# Nanobody variants against a bacterial BrnT family toxin

Target, a BrnT family toxin: MDFDWALFQGQGVTVEEVSESFEDPFCIRLLPDRGAIAEHSRYFCLGMTLRGKGVFSVYSTNGKQVKVLAARTMAEEETFFYNRKAREYL

Starting nanobody, numbered sequentially along the chain: QLQLVESGGGLVQAGGSLRLSCTASGSTILMGWFRQGPGKEREFVAYIITGFGLTYYADSVKGRFTISRDNAKNTLYLQMNSLKSEDTAVYYCAAETLENVLPRVWGKGTRVTVSS

Here is the predicted structure of the unmutated complex.
Amino acid sequence: MDFDWALFQGQGVTVEEVSESFEDPFCIRLLPDRGAIAEHSRYFCLGMTLRGKGVFSVYSTNGKQVKVLAARTMAEEETFFYNRKAREYL
Amino acid sequence: QLQLVESGGGLVQAGGSLRLSCTASGSTILMGWFRQGPGKEREFVAYIITGFGLTYYADSVKGRFTISRDNAKNTLYLQMNSLKSEDTAVYYCAAETLENVLPRVWGKGTRVTVSS
């Protein structure tokens, strides 16, 4: 995964933790409707670090790089959602 | 299911101001405003990423419109200043949730008419 950290504002998470969360095989990528806001599209990623820390990120992409705009630890609702989707996958 | 209720539309003179409101019945990850003018396609106005407070605006409204959110009331606002006749439209609240990113949830809309 090729990242651009120029605009990154982390809240209790490091660049390394965010990178790990994007490599989580069970990460959930939430995409807006394609037709809604092409030039202002923002994507979301819920993923776990190798140590099990839940990370919720906002990013944009040009297809080659992921520009991470902000990230923080998952809130309780987000963690619950992630865990439920992971169980459904099994 | 998430419900969105808009209010605050009306008739206003060019150069005037209005404030639109949209109350959500549950958690969101994104809330925003879209509008549809007479005979036009629905277009993006502004949105806020609720968990992060990040805001984005269409070029046509930058500097005139301000999007904000009251987390305690679960309510999205659009402050519209320096209104022009081209701002005449039905304004729709939209939201995305963890469960319903696709399709996006829409309100019923509130009409704004800007007169000269």

All structures and binding outcomes here are computational predictions, not measurements.

## 1. Glu96→Arg

Binder Glu96, in the CDR3 loop, only grazes target Pro32, Asp33 and Phe44. Reversing its charge is predicted to weaken binding. The variant cannot be placed reliably on the target, so contacts offer no explanation. The starting design remains the current lead.

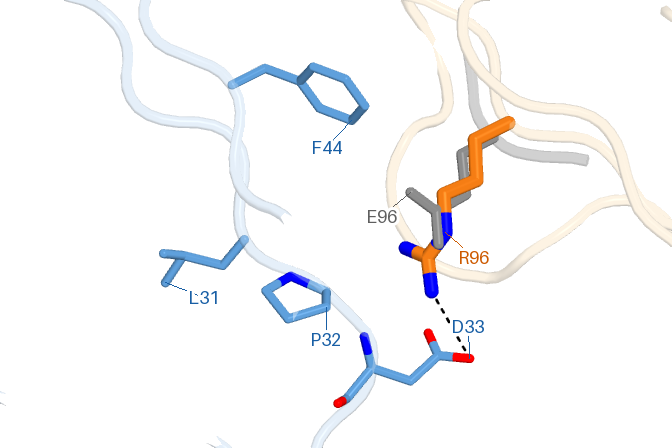
Glu96→Arg near target Pro32, Asp33 and Phe44, with the old side chain gray, the new one orange and target residues blue. Only one of the repeated predictions is pictured each time, with dashes for its possible hydrogen bonds; the text counts only contacts that most of the models share.

## 2. Ile29→Trp

In the binder's CDR1, Ile29 rests against Phe44 on a target strand. Tryptophan is predicted to weaken binding sharply and is dropped. No dependable binding geometry emerges; the double ring may be too bulky here.

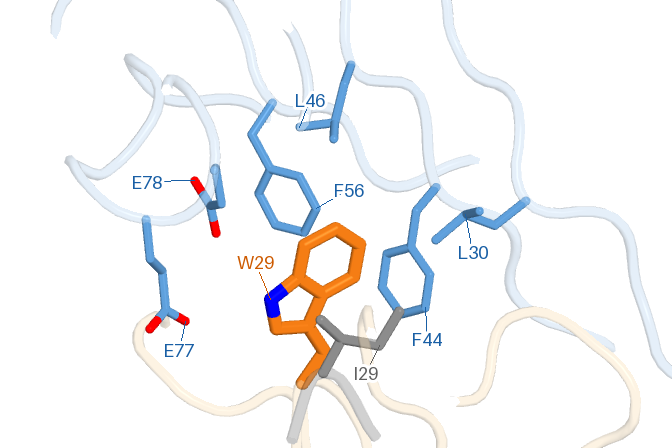
Ile29→Trp with target Phe44, Leu46 and Phe56.

## 3. Leu98→Lys

CDR3 residue Leu98 nestles between target Leu46 and the helical residues Glu77, Glu78 and Phe81. Predicted binding is far weaker with lysine, so leucine stays. The complex becomes uncertain. Despite the nearby glutamates, burying a charge against Leu46 and Phe81 is probably costly.

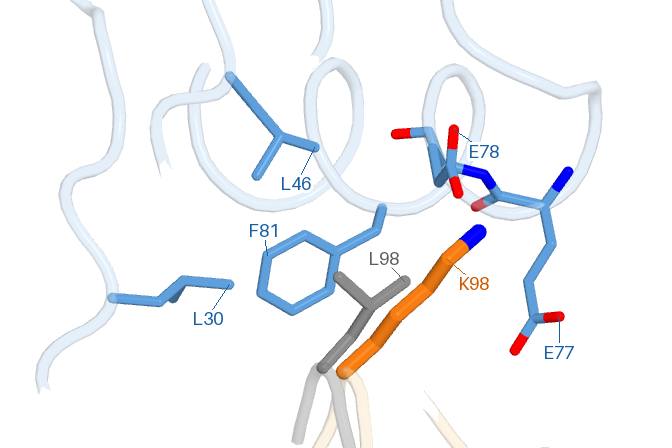
Leu98→Lys overlaid on the earlier pose, with target Leu46, Glu77, Glu78 and Phe81.

## 4. Glu96→Tyr

An aromatic ring replaces binder Glu96, which skims target Pro32, Asp33 and Phe44. Predicted binding is essentially unchanged, and the current lead stands.

Tyrosine lies against Pro32 and Asp33 and hydrogen-bonds to the Asp33 backbone. Meanwhile, target His40 trades binder Phe44 for Tyr56, and binder Leu102 loses Asp33. The gains and losses may cancel.

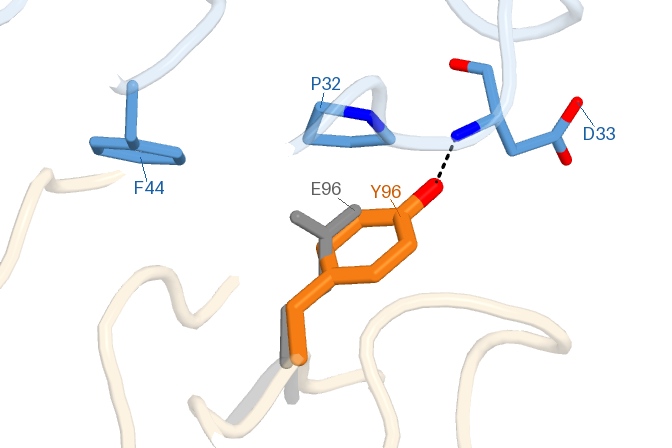
Glu96→Tyr beside target Pro32, Asp33 and Phe44.

## 5. Leu30→Ile and Glu96→Arg

Binder Leu30, in CDR1, leans on target Phe44, which binder Glu96 also brushes. Together the changes are predicted to weaken binding greatly, and neither is kept. No reliable pose results. The drop exceeds that for arginine alone, suggesting that isoleucine adds a cost in this combination.

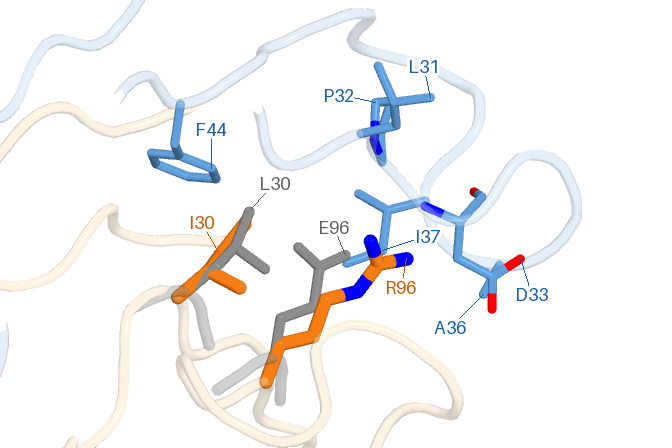
Leu30→Ile and Glu96→Arg with target Pro32, Asp33, Ile37 and Phe44.

## 6. Leu102→Asp

Leu102 in CDR3 contacts the target loop at Pro32 and Asp33. Aspartate is predicted to strengthen binding, and this variant becomes the current lead.

Asp102 keeps both contacts, and binder Val101 gains one with Pro32. Placing a negative charge near target Asp33 would normally be unfavorable, so the benefit may come indirectly from how CDR3 settles.

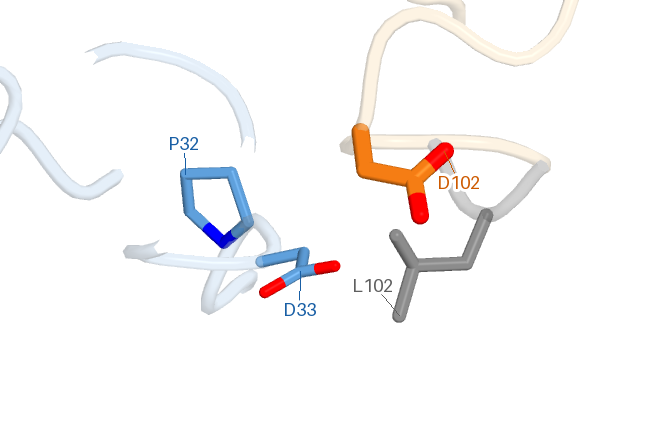
Leu102→Asp by target Pro32 and Asp33, with the old binder overlaid on the new pose.

## 7. Ile29→Phe

In the current lead, Ile29 touches target Phe44 and Phe56. A ring here is predicted to weaken binding severely, so isoleucine remains. As with tryptophan, the binder's placement is unresolved. This aromatic patch seems to suit a compact aliphatic partner at position 29.

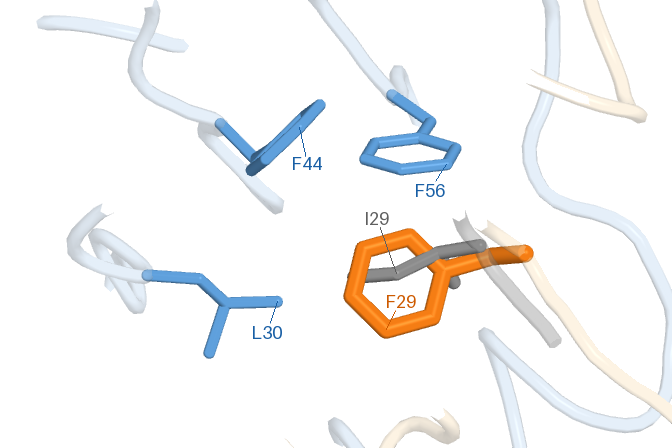
Ile29→Phe among target Leu30, Phe44 and Phe56.

## 8. Ser27→Ala and Leu98→Met

Ser27 in CDR1 hydrogen-bonds to target Glu77, while binder Leu98 fits against target Leu46, Glu77, Glu78 and Phe81. Predicted binding weakens markedly, and the pair is discarded.

Alanine makes no lasting contact and methionine retains only Glu78 and Phe81, although binder Val101 picks up target Leu31. The missing hydrogen bond, the reduced packing or both could be responsible.

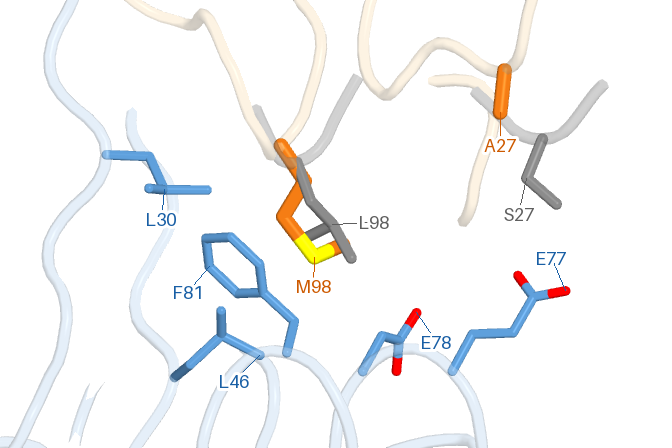
Ser27→Ala and Leu98→Met with target Leu46, Glu77, Glu78 and Phe81.

## 9. Leu30→Ile

Binder Leu30 now lies against target Arg42. Its isomer leaves predicted binding about level and is not adopted. Ile30 contacts target Phe44 instead, and binder Asp102 loses its packing against Pro32. Similar size and hydrophobicity probably make the swap tolerable in this background, which lacks Arg96.

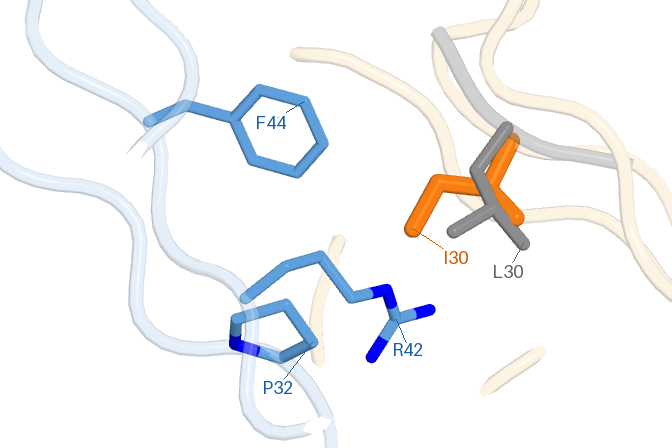
Leu30→Ile near target Pro32, Arg42 and Phe44.

## 10. Leu30→Gln and Ile49→Ser

Binder Leu30 meets target Arg42, and Ile49 in CDR2 meets Val58 on a target strand. Making both polar is predicted to weaken binding substantially, so the current lead holds. There is no trustworthy pose. Lost hydrophobic contact is a plausible cause, but the two effects cannot be separated.

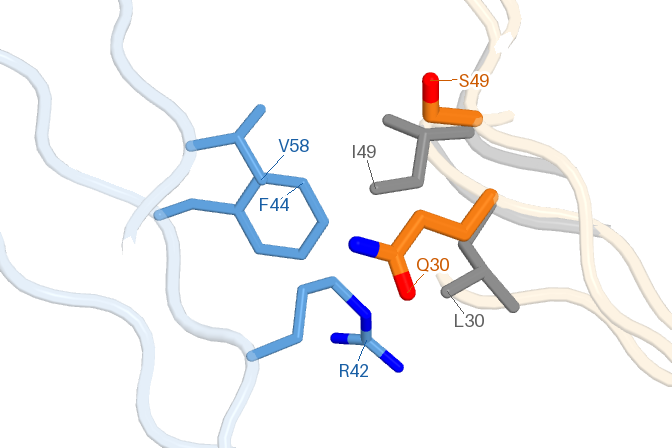
Leu30→Gln and Ile49→Ser overlaid on the earlier pose, with target Arg42, Phe44 and Val58.

## 11. Phe52→Pro

CDR2 residue Phe52 spans the target's strand residues Phe56, Val58, Ala70, Ala71 and Arg72. With proline, binding is predicted to weaken drastically, and phenylalanine is retained. The variant has no well-defined placement. Proline probably cannot cover this broad surface and may also distort the loop.

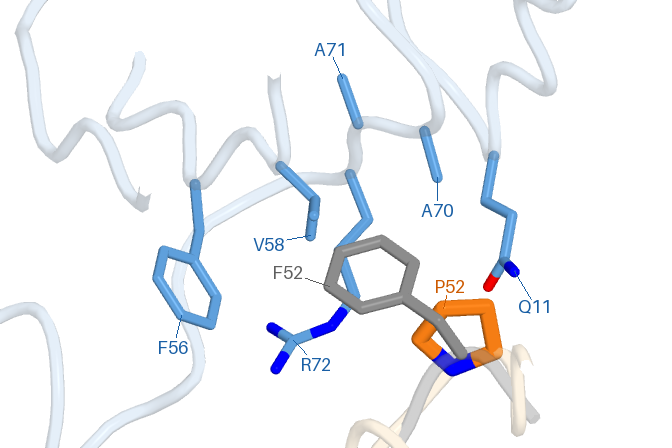
Phe52→Pro overlaid on the earlier pose, with target Phe56, Val58, Ala70, Ala71 and Arg72.

## 12. Leu98→Arg

Arginine replaces binder Leu98, which sits against target Leu46, Glu77, Glu78 and Phe81. The change is predicted to weaken binding greatly and is set aside. The complex is again uncertain, echoing lysine and suggesting that nonpolar fit matters more here than pairing with the glutamates.

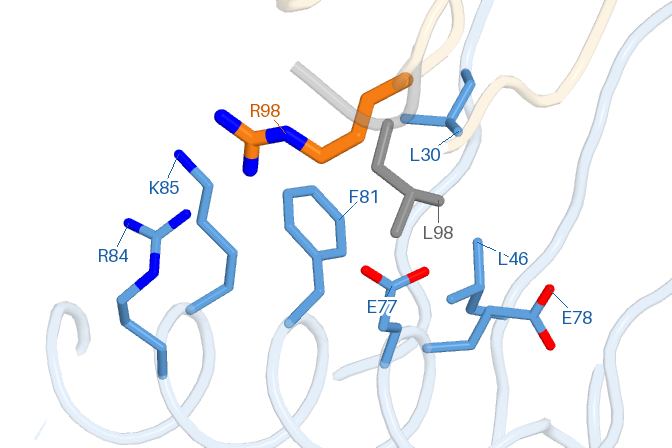
Leu98→Arg overlaid on the earlier pose, with target Leu46, Glu77, Glu78 and Phe81.

## 13. Glu96→Met and Val101→Lys

In the current lead, Glu96 forms a salt bridge with target Arg42, and Val101 touches target Leu30 and Pro32. This pair is predicted to weaken binding and is not carried forward.

Met96 reaches target Leu30 and Phe44 but gives up the bridge, while Lys101 only brushes target Leu31. Binder Pro103 gains Asp33, and binder Asp102 loses Pro32. Losing either the bridge or valine's packing could explain the result.

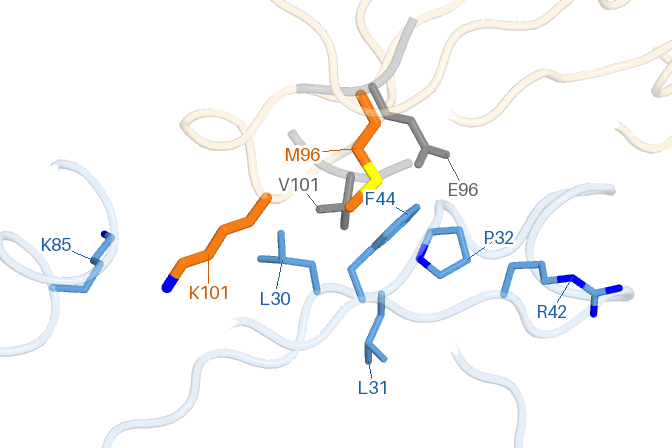
Glu96→Met and Val101→Lys with target Leu30, Leu31, Pro32, Arg42 and Phe44.

## 14. Arg104→Ser

Arg104, near the end of CDR3, has no persistent target partner. Serine is predicted to strengthen binding and joins Asp102 in the current lead.

Ser104 has no stable contact either, though binder Glu96 now rests on target Pro32. Removing a positive charge near target Arg34 might help, but the contacts do not establish a cause.

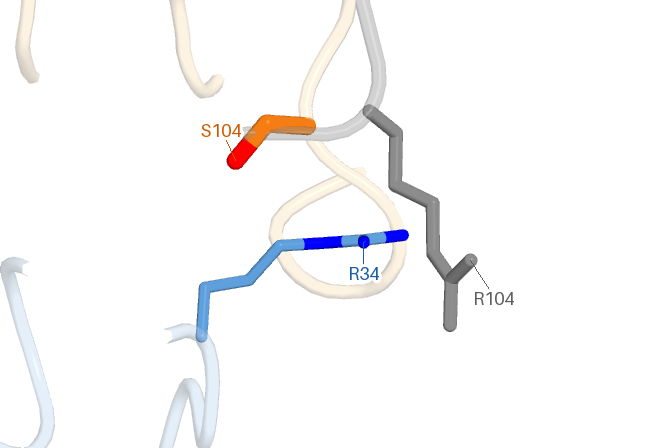
Arg104→Ser near target Arg34.

## 15. Asp102→Gln and Ser104→Tyr

Binder Asp102 now hydrogen-bonds to the backbone of target Asp33, while Ser104 lacks a steady partner. Predicted binding strengthens, and both changes enter the current lead.

Gln102 keeps the hydrogen bond and adds packing against Asp33, and Tyr104 lies against target Arg34. Relief of charge repulsion and a ring beside arginine could each contribute.

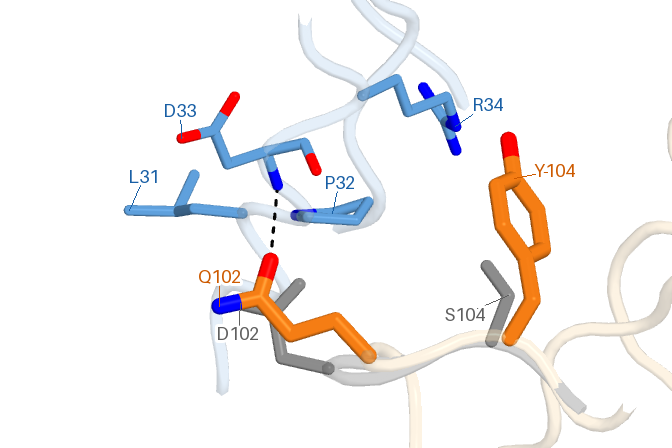
Asp102→Gln and Ser104→Tyr along target Leu31, Pro32, Asp33 and Arg34.

## 16. Tyr56→His and Glu96→Ala

Tyr56, at the edge of CDR2, touches target Ile37 and His40 and hydrogen-bonds to the latter. Binder Glu96 contacts Pro32 and now forms a salt bridge with target Arg34. The combination is predicted to weaken binding and is dropped.

His56 preserves the His40 interactions but loses Ile37, and Ala96 has no lasting partner. Binder Tyr104 contacts Asp33 and takes over its backbone hydrogen bond from Gln102, while Val101 gains target Leu31. These shifts apparently do not offset what the smaller side chains give up.

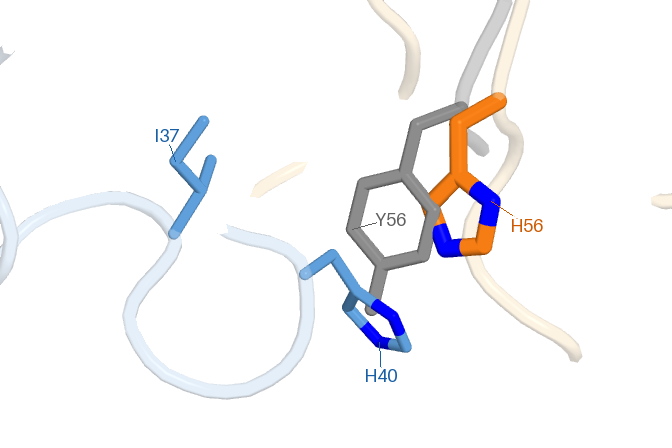
Tyr56→His beside target Ile37 and His40.

## 17. Tyr104→Asn

Binder Tyr104 rests against target Arg34. Asparagine is predicted to weaken binding, so tyrosine stays. The Arg34 contact disappears, along with binder Tyr56's hydrogen bond to His40 and Glu96's packing against Pro32. The ring likely contributes directly and may also steady other contacts.

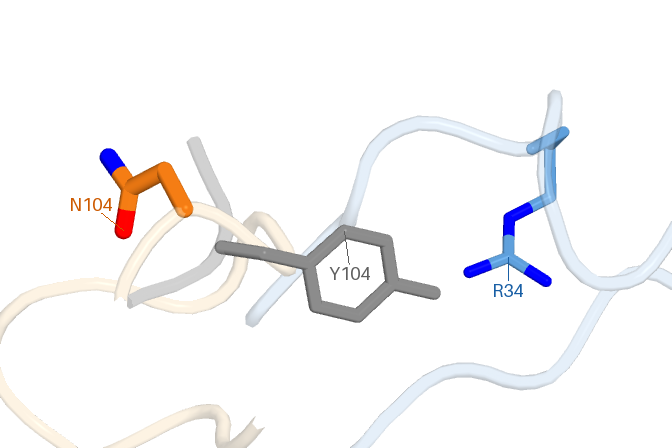
Tyr104→Asn near target Arg34.

## Final design

The best design carries Leu102→Gln and Arg104→Tyr relative to the start and is predicted to bind far more strongly.

Final sequence: QLQLVESGGGLVQAGGSLRLSCTASGSTILMGWFRQGPGKEREFVAYIITGFGLTYYADSVKGRFTISRDNAKNTLYLQMNSLKSEDTAVYYCAAETLENVQPYVWGKGTRVTVSS

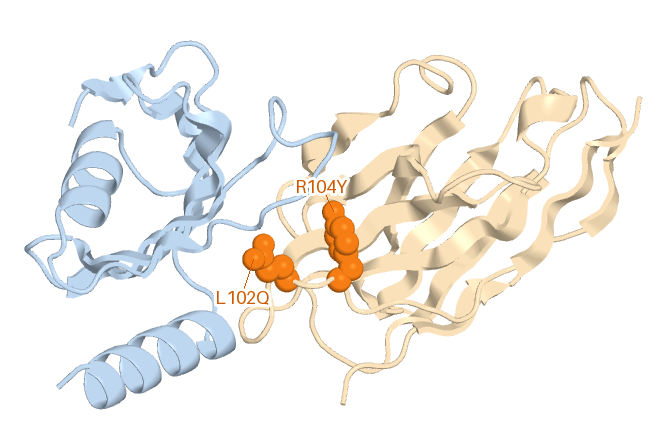
The final complex, with the target pale blue, the binder pale orange and the side chains changed from the start as orange spheres.

## What this target wants from a binder

The predictions favor hydrophobic side chains against the target's strands and helix: compact Ile29 on Phe44, Ile49 on Phe44 and Val58, aromatic Phe52 across the patch around Phe56 and Ala70, and Leu98 between Leu46 and Phe81.

Around these, the favored design makes polar links from binder Ser27 to target Glu77, Glu99 to Arg84, and Glu96 to Arg34. Binder Tyr47 and Tyr56 hold target Ile37 and His40, and Val101 covers target Leu30 and Pro32. The predicted gains arise beside the target's Pro32–Arg34 loop, which appears to prefer a neutral hydrogen-bonding residue at binder position 102 and an aromatic one at 104.

The predictions disfavor large rings at binder position 29, proline at 52, and positive charge at 96, 98 or 104. They also caution against making 30 and 49 polar, removing the hydroxyl at 27, or placing lysine at 101, although that evidence comes only from paired changes.